Target, a bacterial response regulator receiver: MRKKEDKKRILIVDDDPAILDALRIVLEMEGYEVITLSSTDKIYKEVRSRKPSLILLDIWLPGGIDGTEVTRFIKAQEDLSHISVILISAVSNIRKMFKNSHADDFLAKPFDIDDVIEKANKYL

Starting nanobody, numbered sequentially along its chain: QVQLVESGGGLVQPGGSLRLSCAASGSSISSYYVGWYRQAPGEQRESVASMDQNGRTYYADSVKGRFTISRDNAKNTVALQMNSLKPEDTAVYYCHALREEDGELVFYWGQGTQVTVSS

All structures and binding changes here are computed, and none has been checked by measurement.

## Mutant 1: T57A

Binder T57, in CDR2, has no lasting contact with the target. With T57A, the complex is predicted to hold as before, so the starting design remains the parent. A57 makes no contact either, which probably explains the indifference, although nearby contacts shift a little.

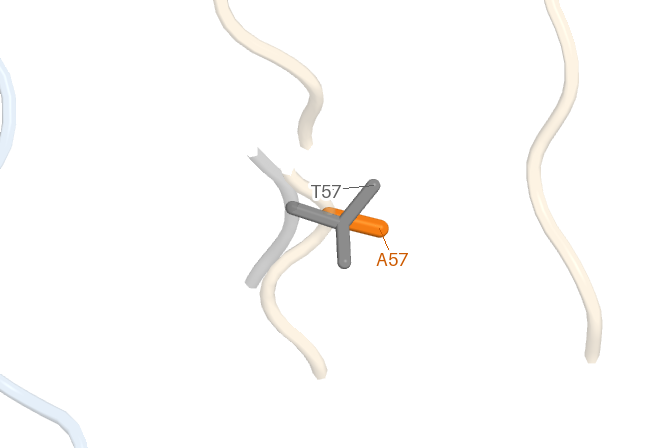
T57A, with no target residue near enough to draw; close-ups show old side chains in gray, new ones in orange and target residues in blue. Dashes in these pictures mark polar contacts in a single prediction; the discussion ignores those that don't recur across predictions.

## Mutant 2: E104S

In CDR3, E104 forms a salt bridge with target K42 and lies against the like-charged D41. E104S is expected to make the binder inferior to the parent and is dropped. The mutant has no reliably modelled pose, but serine cannot form a salt bridge, a plausible cause of the loss.

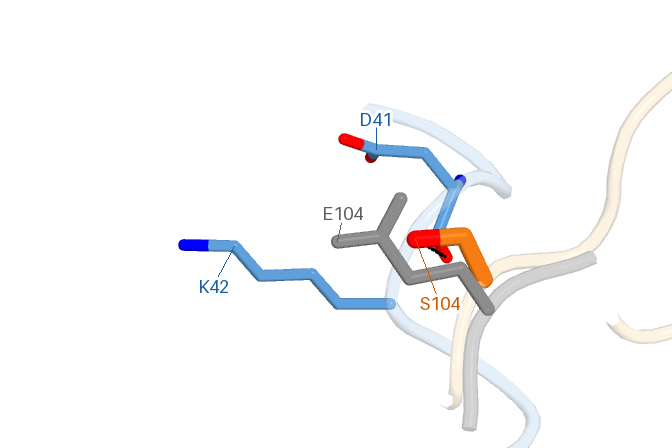
E104S with target D41 and K42.

## Mutant 3: Y58M/Y59K/L105N

In CDR2, Y58 rests on target R72 and N100, while Y59 grazes N100. CDR3's L105 contacts target I43 and F73 and shares a backbone hydrogen bond with D41. Applied to the parent, the set is predicted to strongly disfavor binding and is discarded. No dependable pose emerges. A polar asparagine in leucine's hydrophobic site is a likely cost, though no replacement is isolated.

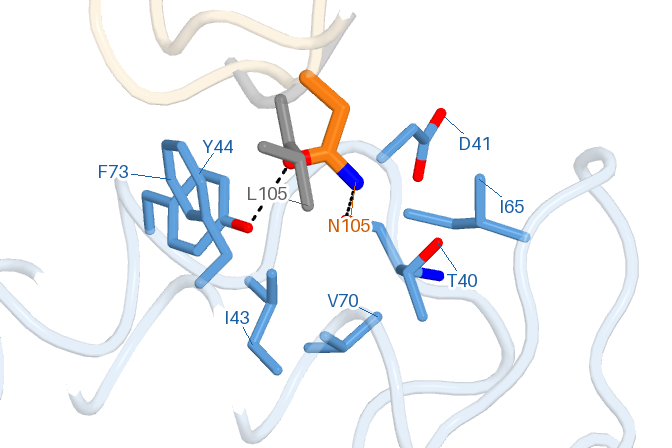
L105N with target T40, D41, I43, Y44, I65, V70 and F73.

## Mutant 4: Y33L/E104D

CDR1's Y33 lies against target E69, R72 and F73, and E104 pairs with target K42. Introduced together, the replacements produce a predicted gain in binding, and this mutant becomes the parent. L33 keeps the E69 and F73 contacts. D104 retains the salt bridge and now lies against K42 rather than D41. The shorter acid may suit this spot better, but either replacement could account for the gain.

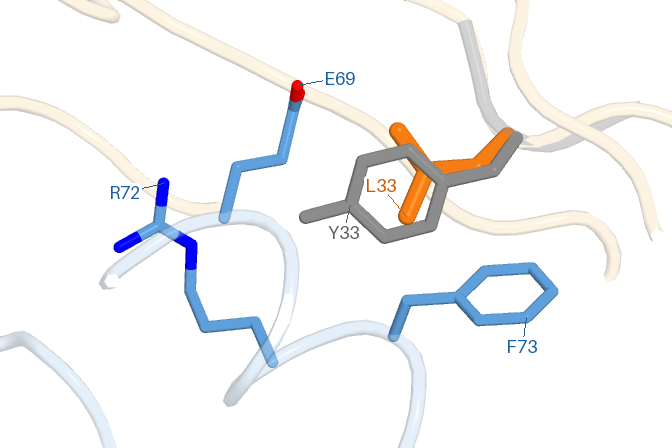
Y33L with target E69, R72 and F73.

## Mutant 5: Q53M

Q53, in CDR2, only brushes target Q77. Predicted affinity with Q53M improves over the parent, and the replacement is kept. M53 settles against target F73, while binder N54 gains a hydrogen bond to the backbone of A76. A flexible, nonpolar side chain probably suits the aromatic ring better than an amide does.

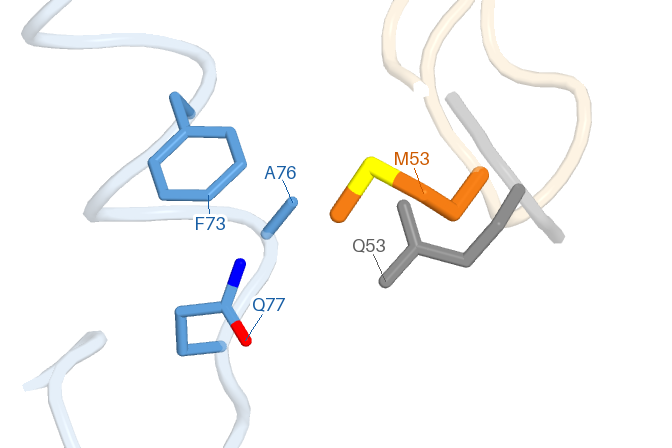
Q53M with target F73, A76 and Q77.

## Mutant 6: L98F/R99E/F107Y

In CDR3, L98 contacts target E69 and F73, R99 skims F73, and F107 sits on T40 and I65. Following these replacements, the binder is expected to bind less tightly, so the parent stays. F98 keeps the same partners, E99 has none, and Y107 hydrogen-bonds to T40 while still touching I65. These contacts do not clearly explain the decline.

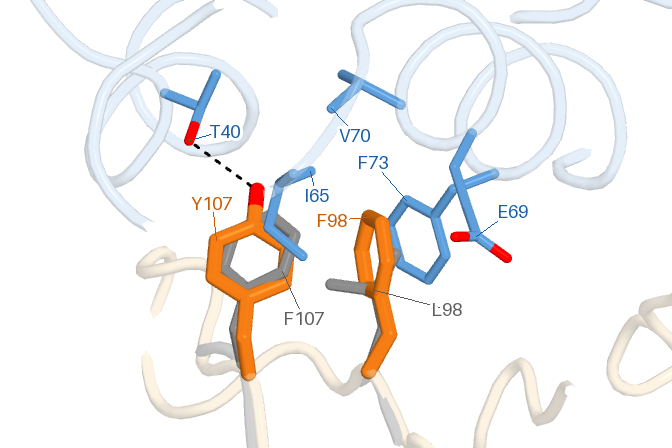
F107Y and L98F with target T40, I65, E69, V70 and F73.

## Mutant 7: R99G

Binder R99 makes only glancing contact with target F73. Owing to R99G, the modelled complex strengthens, and the replacement is carried forward. G99 is just as marginal a contact, while M53 now also reaches target A76. Glycine may let CDR3 settle more comfortably, though the contacts alone offer little explanation.

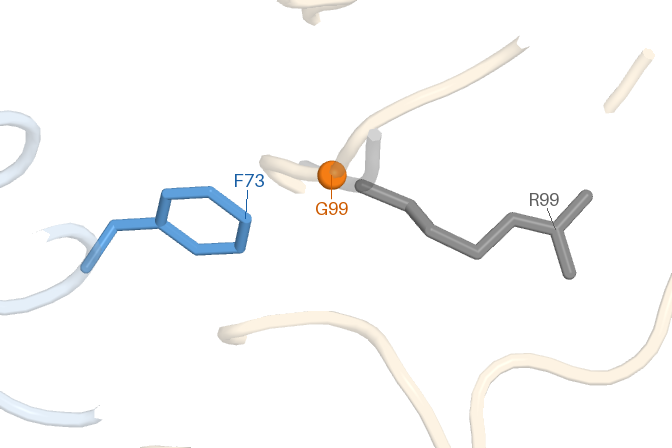
R99G with target F73.

## Mutant 8: L98I/E100Q/G103I

Within CDR3, L98 touches target E69, V70 and F73, E100 rests on Y44, and G103 shares a backbone hydrogen bond with K45. The set presumably makes a binder inferior to the parent in predicted binding and is not kept. Q100 adds a hydrogen bond to Y44 and I103 leans on K45. However, I98 loses V70, D104 loses its packing with K42 and salt bridge to K45, and L105 leaves Y44. The β-branched isoleucines may unsettle the loop.

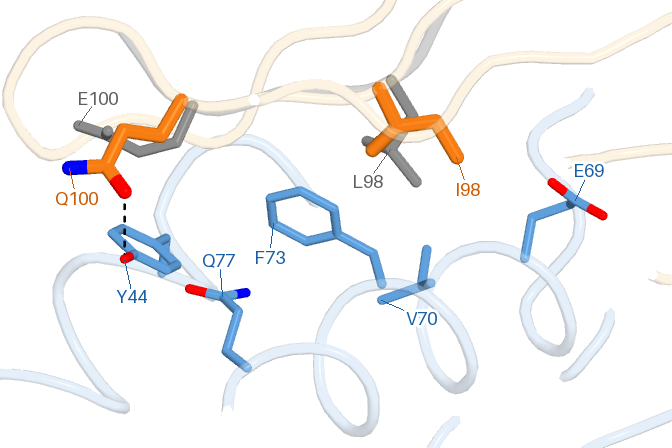
L98I and E100Q with target Y44, E69, V70, F73 and Q77.

## Mutant 9: R56E/E100L/F107L

CDR2's R56 has no steady partner, E100 lies on target Y44, and F107 contacts T40, I65 and V70. Applied together, the replacements favor binding in the prediction and give the new parent. L100 spans Y44 and F73, L107 keeps only I65, and E56 grazes H102. Binder D102 takes over from G103 in hydrogen-bonding to K45, and L105 trades Y44 for T40. Leucine plausibly suits the aromatic pair better than glutamate, but credit cannot be assigned.

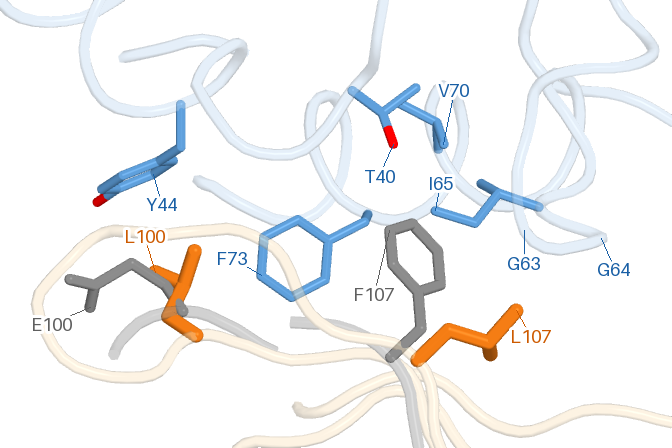
F107L and E100L with target T40, Y44, G63, G64, I65, V70 and F73.

## Mutant 10: M53Q/D104N/L105A

M53 touches target F73, and D104 forms salt bridges with K42 and K45. L105 nestles among T40, D41, I43, V70 and F73. Introduced into the parent, the set produces a large predicted loss and is discarded. The pose is uncertain. Undoing Q53M, removing a charge and truncating a well-embedded leucine could each contribute.

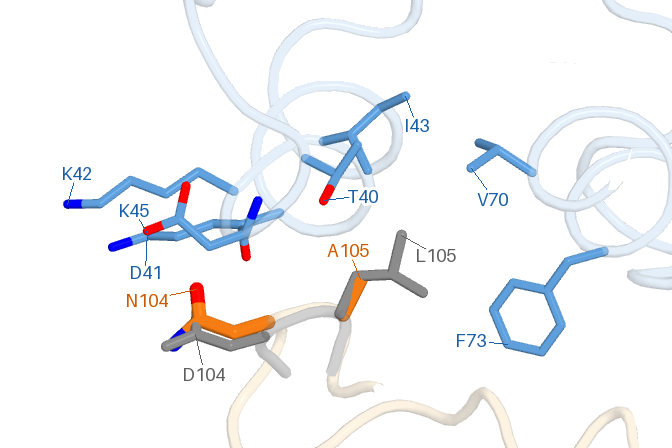
L105A and D104N with target T40, D41, K42, I43, K45, V70 and F73.

## Mutant 11: S50N/G99E/D104N

CDR2's S50 lightly touches target E69 and R72, G99 skims F73, and D104 pairs with K42 and K45. Computed affinity declines steeply, and the parent is retained. N50 hydrogen-bonds to R72, E99 finds no partner, and L105 loses packing with T40 and D41. N104 offers a hydrogen bond to K42 in place of the salt bridges, probably a poor exchange, although giving up G99 may also matter.

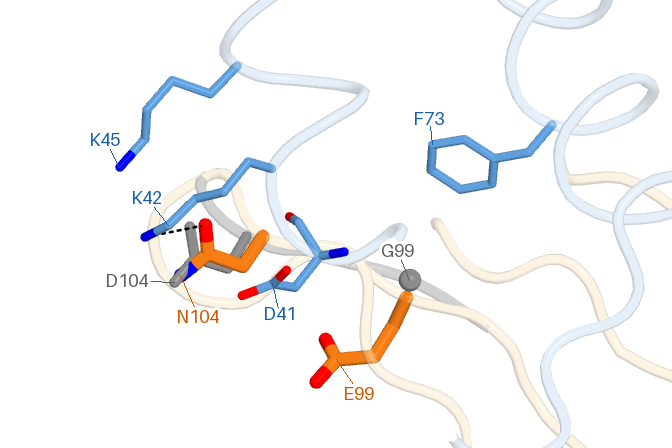
D104N and G99E with target D41, K42, K45 and F73.

## Mutant 12: L98A/D104N/L105I

L98 rests on target E69 and V70, D104 engages K42 and K45, and L105 occupies the site by I43 and F73. Following these replacements, the binder is expected to bind far less tightly, and they are dropped. No trustworthy pose is obtained. Lost charge pairing and poorer hydrophobic fit are both plausible causes.

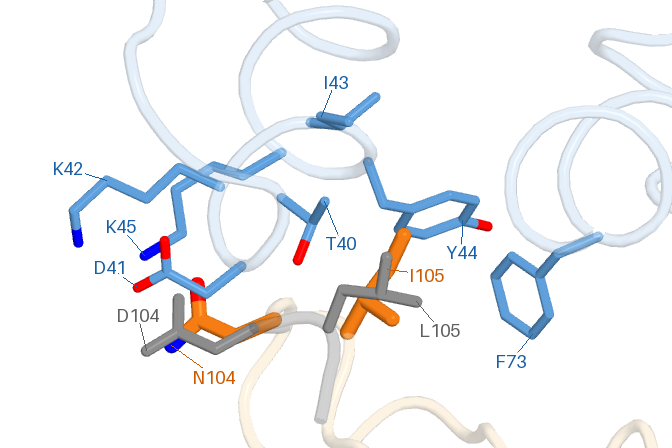
L105I and D104N with target T40, D41, K42, I43, Y44, K45 and F73.

## Mutant 13: D104H

Binder D104 pairs with target K42 and K45 despite the nearby acid D41. Owing to D104H, the modelled complex weakens, so the parent stands. H104 only grazes D41 and K42 and forms no salt bridge. Together with E104S, this suggests that the position needs a negative charge.

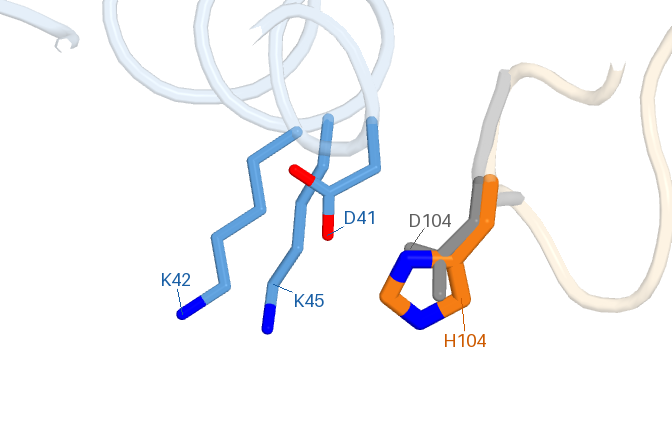
D104H with target D41, K42 and K45.

## Mutant 14: T57A/Y58A

T57 has no steady contact, whereas Y58 lies against target R72 and N100. The pair leaves predicted binding on par with the parent and is not adopted. Both alanines make only faint contacts, while binder S50 and the backbone of E56 gain hydrogen bonds to R72. Either these compensate or the tyrosine ring contributes little.

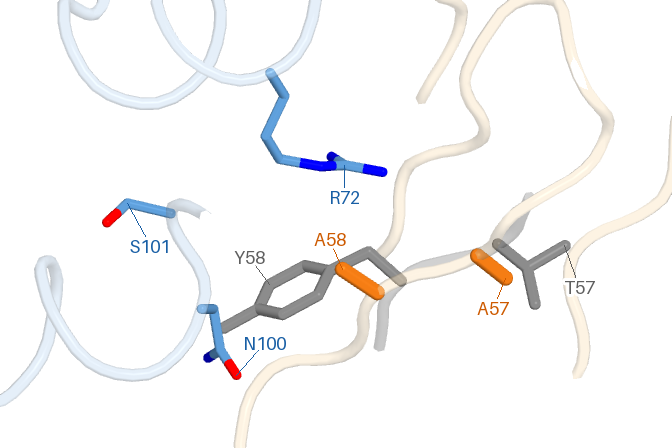
Y58A and T57A with target R72, N100 and S101.

## Mutant 15: T57A

T57 remains without a partner in the current parent. Applied alone, T57A is again computed to be binding-neutral and is left out. A57 likewise stays clear of the target, so this side chain probably matters little.

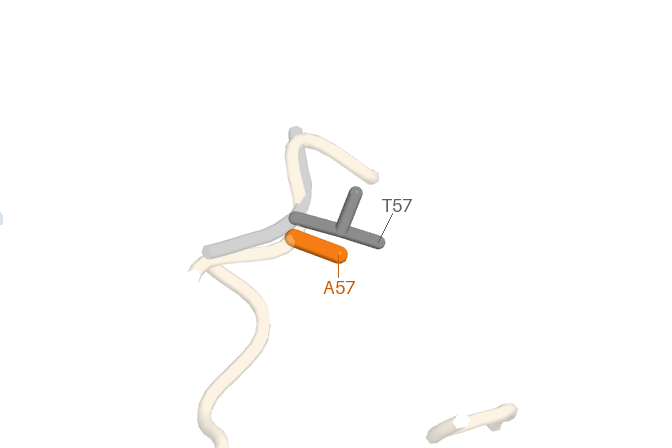
T57A, with no target residue within drawing range.

## Mutant 16: S31W/M53F

CDR1's S31 brushes target F73, and M53 rests against the same ring. Introduced together, the replacements produce no net change in predicted binding, and the parent stays. W31 still only skims F73, while F53 reaches F73, A76 and Q77. Extra aromatic bulk seems tolerated here without adding anything.

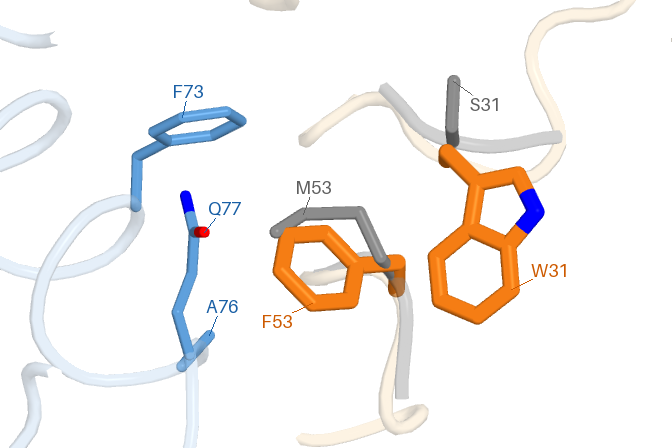
M53F and S31W with target F73, A76 and Q77.

## Resulting design

The best design overall is mutant 9, which carries Y33L/Q53M/R56E/R99G/E100L/E104D/F107L. It has a confidently modelled interface and is predicted to bind far better than the start.

Its sequence: QVQLVESGGGLVQPGGSLRLSCAASGSSISSYLVGWYRQAPGEQRESVASMDMNGETYYADSVKGRFTISRDNAKNTVALQMNSLKPEDTAVYYCHALGLEDGDLVLYWGQGTQVTVSS

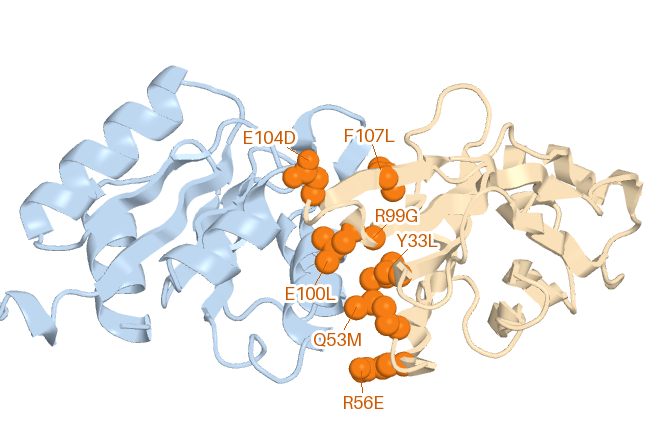
The whole final complex, with the target pale blue, the binder pale orange and side chains that differ from the start as orange spheres.

## What the target wants

The predictions favor nonpolar side chains around target F73: binder L33, M53, L105 and L100, which also covers Y44. L98 sits on target V70 and L107 on I65. Of these, only M53 has a predicted benefit shown by a single replacement. Glycine is favored over arginine at binder 99, perhaps for the shape of the loop.

The clearest polar preference is an acid at binder 104, facing target K42 and K45. Binder Y37 and H96 hydrogen-bond to target D66 and E69, though neither was varied.

The predictions argue against removing the charge at 104. Every mutant that replaces L98 or L105 also fares worse, although always alongside other changes. Binder positions 57 and 58 appear tolerant, and larger aromatics at 31 and 53 together bring no predicted gain.